The target is AdhR, an HTH-type transcriptional regulator from Alphaproteobacteria.

Target sequence: MRIAEAAARCGLNIATIRYYETKGLIPNVGRGSDGQRRFSPENVDWLTLLYWLRETGMPMKVMQRFAALYAQGDATIADRKQILLTHSKLLAKRRHDLDRCEEILARKLEIYEGELR

Starting binder: SGPLLRALIRRIQKMNPGQLAVMKAKLARGFDIADEIFGDDNDDDEDEFEKVMSFLFELRDAAIEQENALQ

Computed backbone of the complex, before any changes:
Amino acid sequence: MRIAEAAARCGLNIATIRYYETKGLIPNVGRGSDGQRRFSPENVDWLTLLYWLRETGMPMKVMQRFAALYAQGDATIADRKQILLTHSKLLAKRRHDLDRCEEILARKLEIYEGELR
Amino acid sequence: SGPLLRALIRRIQKMNPGQLAVMKAKLARGFDIADEIFGDDNDDDEDEFEKVMSFLFELRDAAIEQENALQ
């Protein structure tokens, strides 16, 4: 598929996909005879994963390492798993902190609701 | 370019969470502008493209890293 369709499917802007390619984040991006980028279904699935890792705060250097390992194939699955597990632990901590914050806010809002009556 | 970027990053590293949230929202507008200019499938503008995108991404990454450090 062309870059505009790939962008629409994975949630990234076209300029962001171009930039990710220059940073080595997208292995095996094809080119048509017209010189235009061609994205496989695997490329789009990969871009979708990268989108969410970045949206949840994974640093660019970690993303580049993850992508370099991915390009090496199945020999690096354990290393890639460890990167994702580390990120998953950070997300779990943030979710726990948000849940505690929402509980405190709910109690405070209940108090203010009573005071405004 | 390089010294300016480093100076801006140093200022971001002193921001509080509220300032960082505002900075990220304003950078999102910058990414929208960049996509308006560079959001096509060509390579004719690669030098300017990479400079603009690197600038935006390095500032955004600095803001995210500072947010993570404040947690």
């Amino acid at each position: 598929m062309r870059i505009a369709e790939a962008a629409a499917r994975c949630g990234l802007n076209i300029a962001t996909i171009r930039y990710y390619e220059t940073k080595g984040l997208i292995p095996n991006v094809g080119r048509g005879s017209d010189g235009q980028r061609r994205f496989s279904p695997e490329n789009v699935d990969w871009l979708t994963l990268l989108y969410w890792l970045r949206e949840t705060g994974m640093p660019m250097k970690v993303m580049q390492r993850f992508a370099a390992l991915y390009a090496q194939g199945d020999a690096t699955i354990a290393d890639r798993k460890q990167i994702l597990l580390t990120h998953s632990k950070l997300l779990a901590k943030r979710r726990h902190d948000l849940d505690r914050c929402e509980e405190i806010l709910a109690r405070k809002l209940e108090i203010y609701e009573g005071e405004l009556r | 370019s390089g010294p300016l970027l480093r100076a801006l990053i140093r200022r971001i590293q002193k921001m509080n969470p509220g300032q960082l949230a505002v900075m990220k929202a304003k950078l999102a507008r910058g990414f929208d502008i960049a996509d308006e200019i560079f959001g096509d499938d060509n390579d004719d503008d690669e030098d300017e493209f990479e400079k603009v995108m690197s600038f935006l991404f390095e500032l955004r990454d600095a803001a995210i890293e500072q947010e993570n450090a404040l947690q």

Every structure and binding outcome here is a computed prediction, best read as a plausible guess rather than a measurement.

## Mutant 1: Positions 35 and 40

What happens when the binder takes Asp35Asn in helix 2 and Asp40Gln in the following loop?

Prediction: The modelled interface improves, and this becomes the working design. Like the aspartate, Asn35 rests against the target's Asn13 and Ala15 and hydrogen bonds to the backbone of Ile14 and Ala15. Gln40 gives up a salt bridge to target Arg18 but keeps its backbone hydrogen bond there. Removing charge may ease repulsion within this very acidic stretch of binder, though neither mutation can be credited alone.

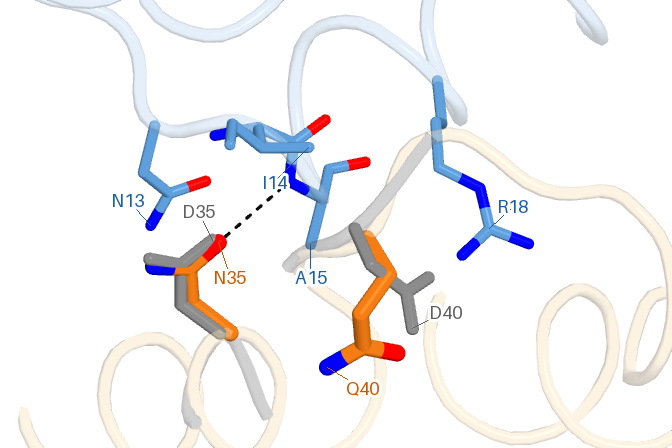
Asp35Asn and Asp40Gln near target Asn13, Ile14, Ala15 and Arg18, with old side chains gray, new ones orange and target residues blue. Dashes in these pictures mark polar contacts in a single prediction; the text follows the consensus of the predictions, so the two can differ.

## Mutant 2: Positions 43 and 60

How does the binder respond to Asp43Leu in the loop and Arg60Met in helix 3?

Prediction: Predicted binding is sharply reduced, with no reliable placement of the binder. Asp43 had formed salt bridges with the target's Arg31 and Arg37, which leucine cannot do, while Arg60 sat near the like-charged target Arg54. A greasy side chain may suit either charged spot poorly, but the effects cannot be separated.

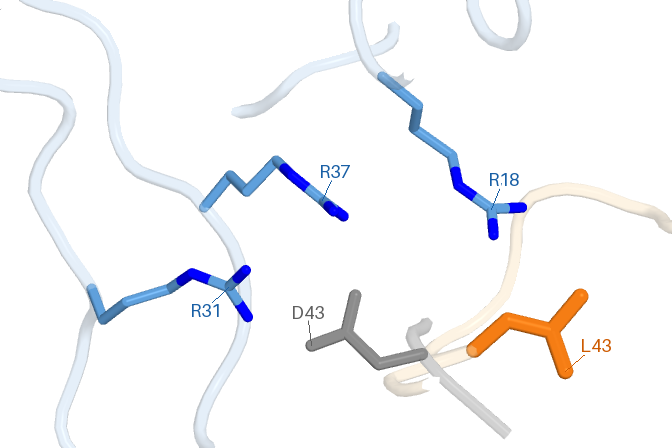
Asp43Leu laid onto the earlier design's pose, with target Arg18, Arg31 and Arg37.

## Mutant 3: Position 71

Does Gln71Arg, at the binder's C-terminus, make a difference?

Prediction: Predicted binding is essentially unchanged. The glutamine only grazes the target's Lys93 and Asp97. Arginine brings a positive charge near target Arg94, apparently at little cost this far out on the edge. Gln71 stays.

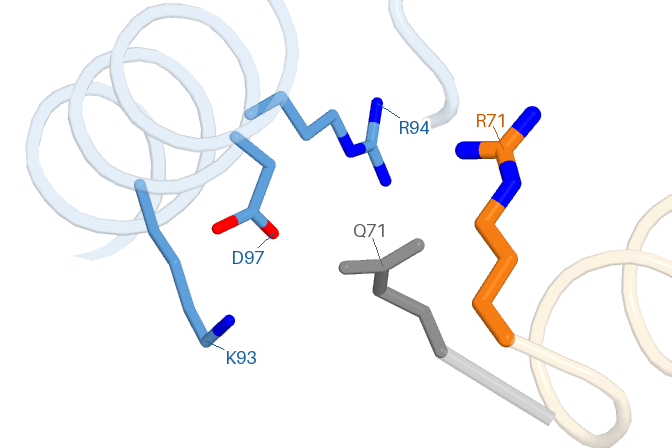
Gln71Arg beside target Lys93, Arg94 and Asp97.

## Mutant 4: Position 31

What does Phe31Leu do in helix 2?

Prediction: The modelled interface holds steady. Both side chains merely brush the target's Asn13, so the ring seems to contribute little. Binder Phe57 picks up contact with target Thr16, but the mutation is not kept.

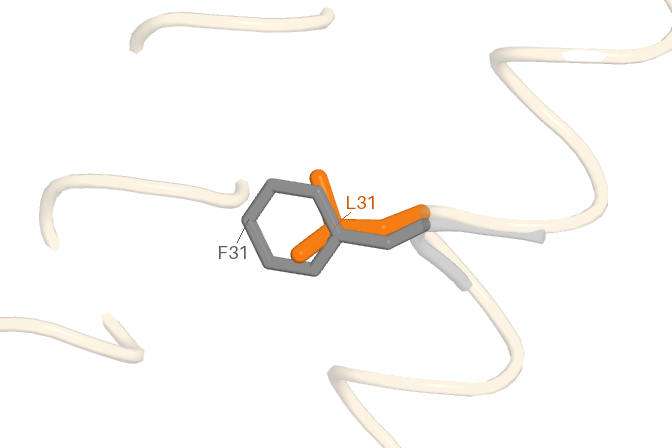
Phe31Leu, with no target residue close enough to draw.

## Mutant 5: Positions 49 and 61

What comes of pairing Phe49Asp with Asp61Ile in helix 3?

Prediction: The modelled interface deteriorates badly, and the binder finds no convincing position. Phe49 had packed against the target's Ala15, Arg18 and Tyr19, and Asp61 had formed a salt bridge with target Arg54. The pair puts charge in a packing site and removes it from an ion pair, so either could be responsible.

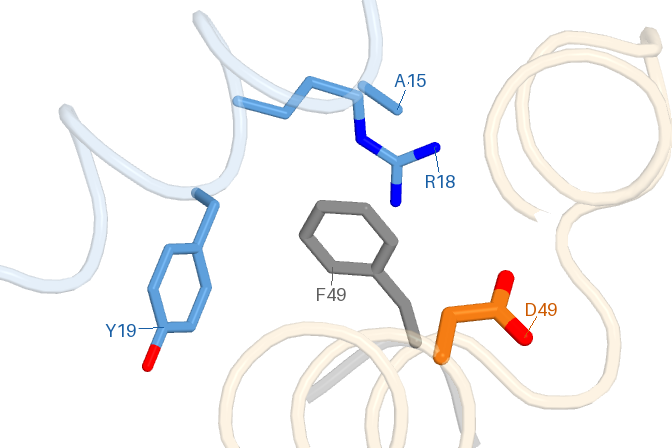
Phe49Asp laid onto the earlier design's pose, with target Ala15, Arg18 and Tyr19.

## Mutant 6: Position 61

And Asp61Ile by itself?

Prediction: Again, predicted binding is greatly reduced and no dependable complex emerges. Isoleucine cannot pair with the target's Arg54, which suggests that this salt bridge is an anchor. Since this mutation suffices to cause the loss, mutant 5 says little about Phe49Asp.

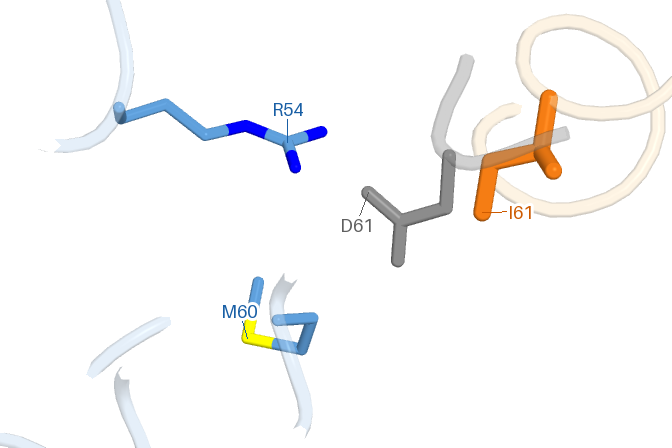
Asp61Ile near target Arg54 and Met60.

## Mutant 7: Position 31

How does Phe31His fare in helix 2?

Prediction: There is no real change in predicted binding. Histidine skims the target's Asn13 as phenylalanine does, and binder Phe57 again reaches target Thr16. This peripheral position seems to accept aromatic, aliphatic and polar side chains alike. Phe31 remains.

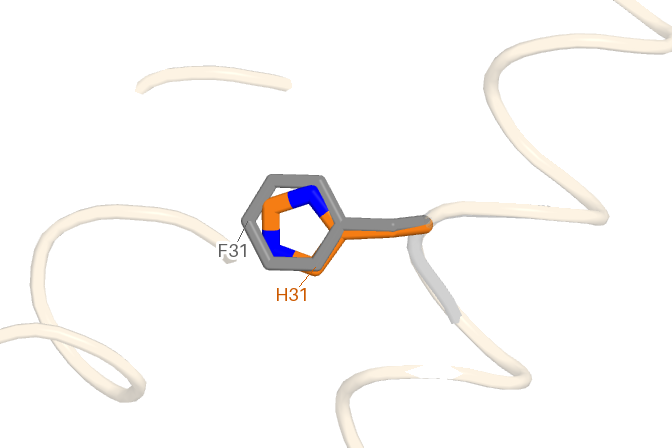
Phe31His, with no target residue near enough to show.

## Mutant 8: Position 49

What is the effect of Phe49Leu in helix 3?

Prediction: Predicted binding is improved, and Leu49 joins the working design. Leucine still packs against the target's Ala15 and Arg18 but no longer against Tyr19. In the loop, binder Asn42 gains hydrogen bonds to target Arg18 and Arg37.

There are costs: binder Asp43 loses its salt bridge to Arg37, Phe57 leaves target Tyr20 and Met60, and Glu46 approaches the like-charged target Glu21. The smaller hydrophobic side chain may let the loop settle better against the arginines, outweighing these losses.

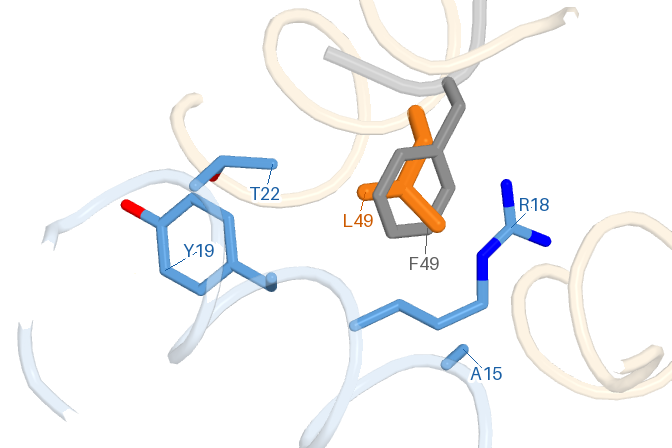
Phe49Leu among target Ala15, Arg18, Tyr19 and Thr22.

## Mutant 9: Position 34

What follows from Ala34Ser in helix 2?

Prediction: The modelled interface deteriorates severely, leaving the binder's placement uncertain. Ala34 hardly touches the target's Ala15, so the contacts do not explain this. Serine favors helices less than alanine and might unsettle the binder's own fold.

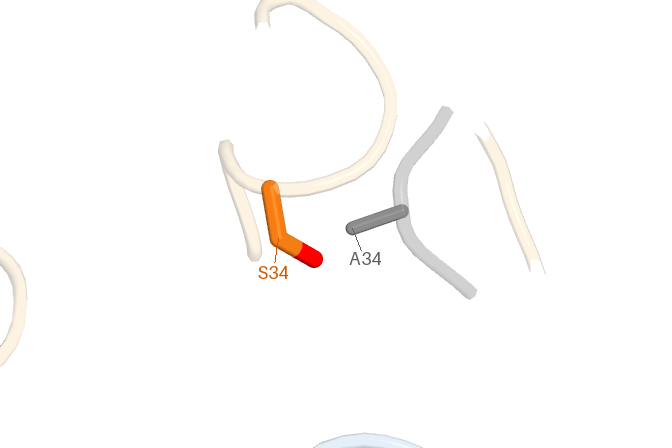
Ala34Ser laid onto the earlier design's pose, with no target residue close enough to draw.

## Mutant 10: Position 68

Does Asn68Glu, late in helix 3, matter?

Prediction: Predicted binding stays about level. Glutamate could in principle pair with the target's Arg94, but here it makes only glancing contact, as the asparagine does. The working design keeps Asn68.

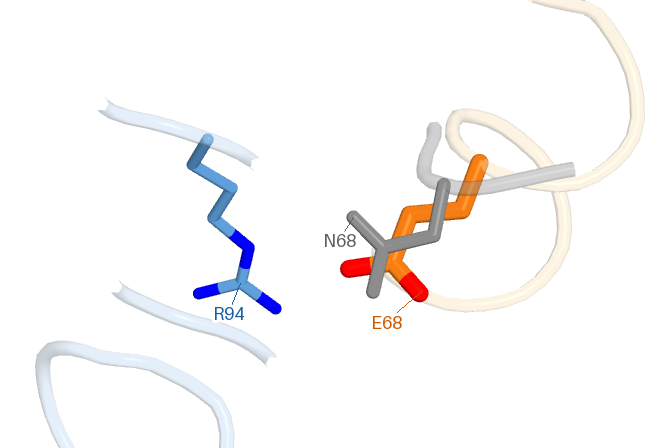
Asn68Glu near target Arg94.

## Mutant 11: Position 43

What does the loop make of Asp43Ser?

Prediction: The modelled interface is neither better nor worse. Serine replaces the salt bridge to the target's Arg31 with a hydrogen bond, so a small polar group appears to be enough here. Asp43 is retained.

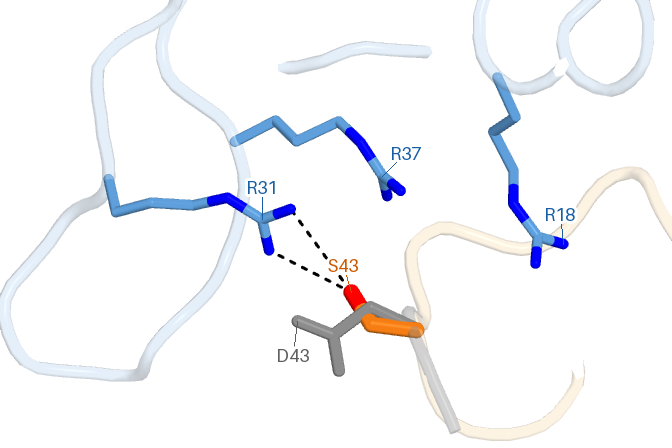
Asp43Ser with target Arg18, Arg31 and Arg37.

## Mutant 12: Position 60

What happens when Arg60Glu reverses a charge in helix 3?

Prediction: The modelled interface improves, and Glu60 is carried forward. The arginine had a salt bridge with the target's Glu55 but sat near the positive Arg54. Glutamate pairs with Arg54 instead, alongside binder Asp61. Binder Phe57 also shifts from target Thr16 onto Tyr20, Arg54 and Met60. Turning repulsion into attraction probably helps seat this part of the helix.

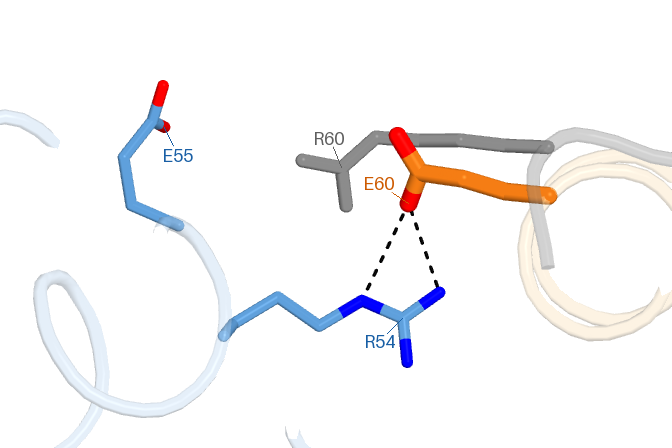
Arg60Glu beside target Arg54 and Glu55.

## Mutant 13: Position 54

How does Ser54Asn play out in helix 3?

Prediction: Little changes in predicted binding. Asparagine preserves the hydrogen bond to the target's Tyr19 and also leans against it, without evident benefit. Ser54 stays.

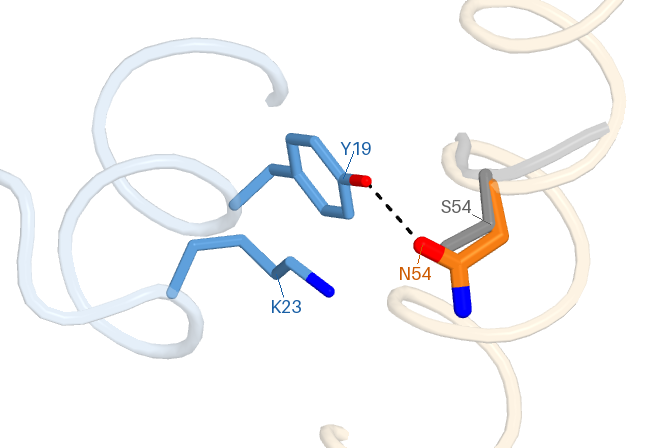
Ser54Asn near target Tyr19 and Lys23.

## Mutant 14: Positions 53 and 54

What about the neighboring helix 3 mutations Met53His and Ser54Ala?

Prediction: Predicted binding is much reduced. Methionine spans the target's Ala15, Thr16 and Tyr19, whereas histidine reaches only Ala15. Ala54 touches Tyr19 but cannot hydrogen bond to it. Further off, binder Asp45 loses its salt bridge to target Arg18, and Asp41 leaves target Gln36. A looser hold around Tyr19 is a plausible cause, with the blame undivided between the mutations.

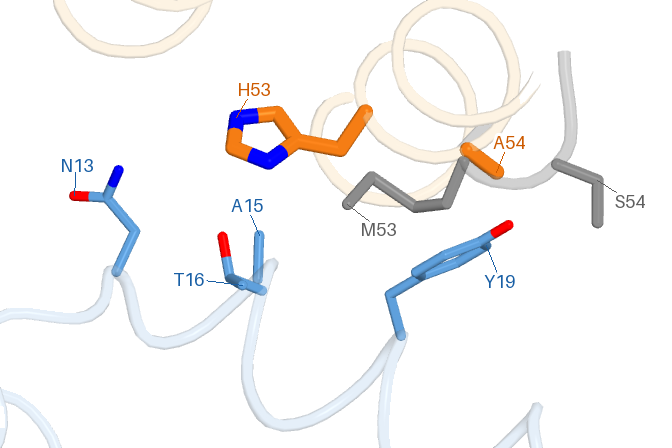
Met53His and Ser54Ala with target Asn13, Ala15, Thr16 and Tyr19.

## Mutant 15: Positions 39 and 61

What results from Gly39Trp in the loop together with Asp61Ile in helix 3?

Prediction: The modelled interface deteriorates drastically, with no trustworthy binding arrangement. Gly39 lies just at the edge of the target's Ile14 and Ala15, where tryptophan might be too bulky. But isoleucine removes Asp61's salt bridge to target Arg54 and its hydrogen bond to the backbone of target Met60. Asp61Ile was already damaging alone, so the tryptophan's effect is unknown.

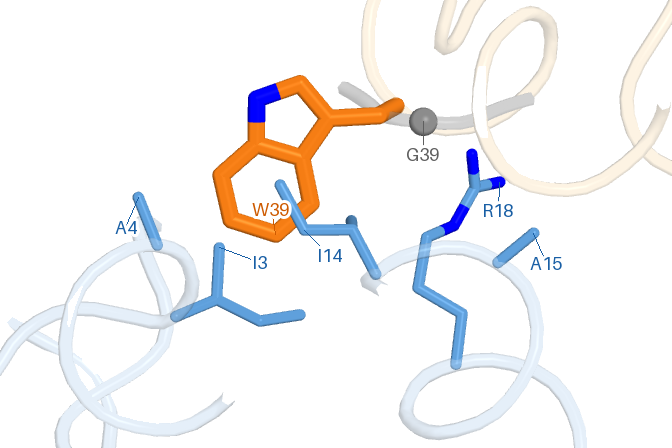
Gly39Trp laid onto the earlier design's pose, with target Ile3, Ala4, Ile14, Ala15 and Arg18.

## Mutant 16: Position 35

What if Asn35Asp restores the original residue in helix 2?

Prediction: Predicted binding is about the same, and Asn35 is kept. Both residues pack on the target's Asn13 and Ala15 and hydrogen bond to the backbone of Ile14 and Ala15. This hints that Asp40Gln mattered more in mutant 1, although the binder has changed since then.

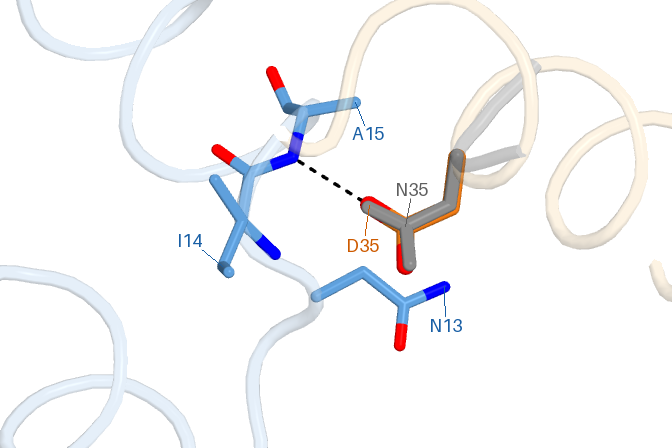
Asn35Asp against target Asn13, Ile14 and Ala15.

## Mutant 17: Position 50

How does helix 3 take Glu50Trp?

Prediction: On balance, the modelled interface is unchanged. Tryptophan trades a salt bridge with the target's Lys23 for packing against Tyr19, Thr22 and Lys23. Among other shifts, binder Glu46 moves away from target Glu21 and hydrogen bonds to Thr22. The gains seem to offset the lost ion pair, and Glu50 remains.

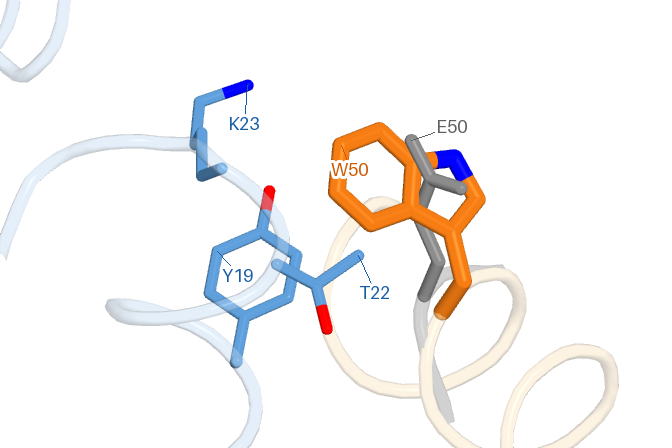
Glu50Trp beside target Tyr19, Thr22 and Lys23.

## Mutant 18: Positions 50 and 57

What do Glu50Pro and Phe57Tyr do together in helix 3?

Prediction: Predicted binding is heavily reduced. Proline loses the salt bridge to the target's Lys23 and may distort the helix. Tyr57 hydrogen bonds to target Thr16 and still touches Tyr19, but abandons Tyr20, Arg54 and Met60. Binder Gln40 and Asp45 also lose their links to target Arg18. Either mutation could be responsible.

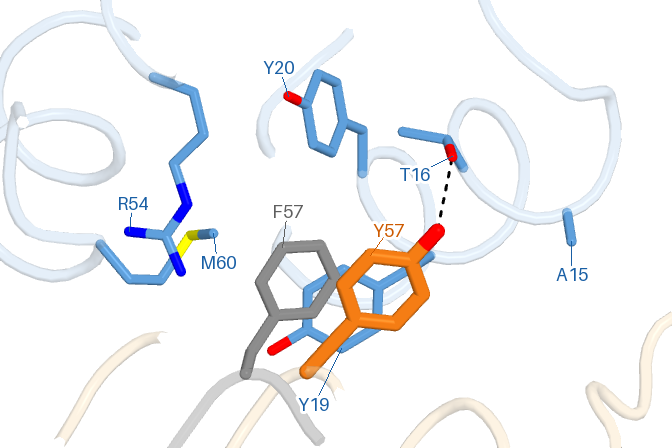
Phe57Tyr among target Ala15, Thr16, Tyr19, Tyr20, Arg54 and Met60.

## Mutant 19: Position 71

Does Gln71Tyr at the C-terminus have an effect?

Prediction: Predicted binding barely moves. Glutamine grazes the target's Arg94 and tyrosine grazes Asp97, so neither appears to contribute much. The mutation is not adopted.

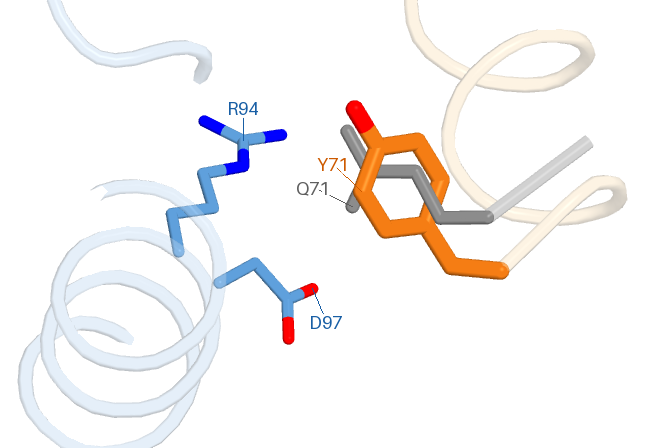
Gln71Tyr near target Arg94 and Asp97.

## What AdhR wants from a binder

The best design is mutant 12, carrying Asp35Asn, Asp40Gln, Phe49Leu and Arg60Glu. Its interface is modelled with confidence, and its predicted binding is greatly improved over the start.

Final binder: SGPLLRALIRRIQKMNPGQLAVMKAKLARGFDIANEIFGQDNDDDEDELEKVMSFLFELEDAAIEQENALQ

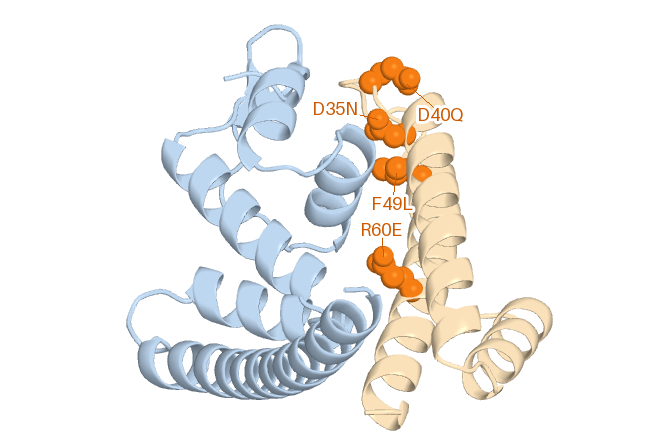
The final complex, with the target pale blue, the binder pale orange and side chains that differ from the start as orange spheres.

The predictions favor a hydrophobic helix face flanked by acidic and polar groups. In the middle, binder Leu49, Met53 and Phe57 cover the target's Ala15, Tyr19, Tyr20 and Met60. Leucine is preferred to phenylalanine at 49, and serine or asparagine at 54 supplies a hydrogen bond to Tyr19.

On one side, target Arg54 is best met by acids at binder positions 60 and 61. On the other, binder Asp41, Asn42, Asp43, Asp45 and Glu46 engage target Arg18, Arg31 and Arg37, while asparagine or aspartate at 35 bonds to the target's backbone. Not every residue there needs a charge, since Gln40 and Ser43 are both accommodated. Binder positions 31, 50, 68 and 71 tolerate some variety.

The predictions argue against isoleucine at 61, serine at 34 and arginine at 60. They also disfavor Asp43Leu with Arg60Met, Met53His with Ser54Ala, and Glu50Pro with Phe57Tyr, though only as pairs.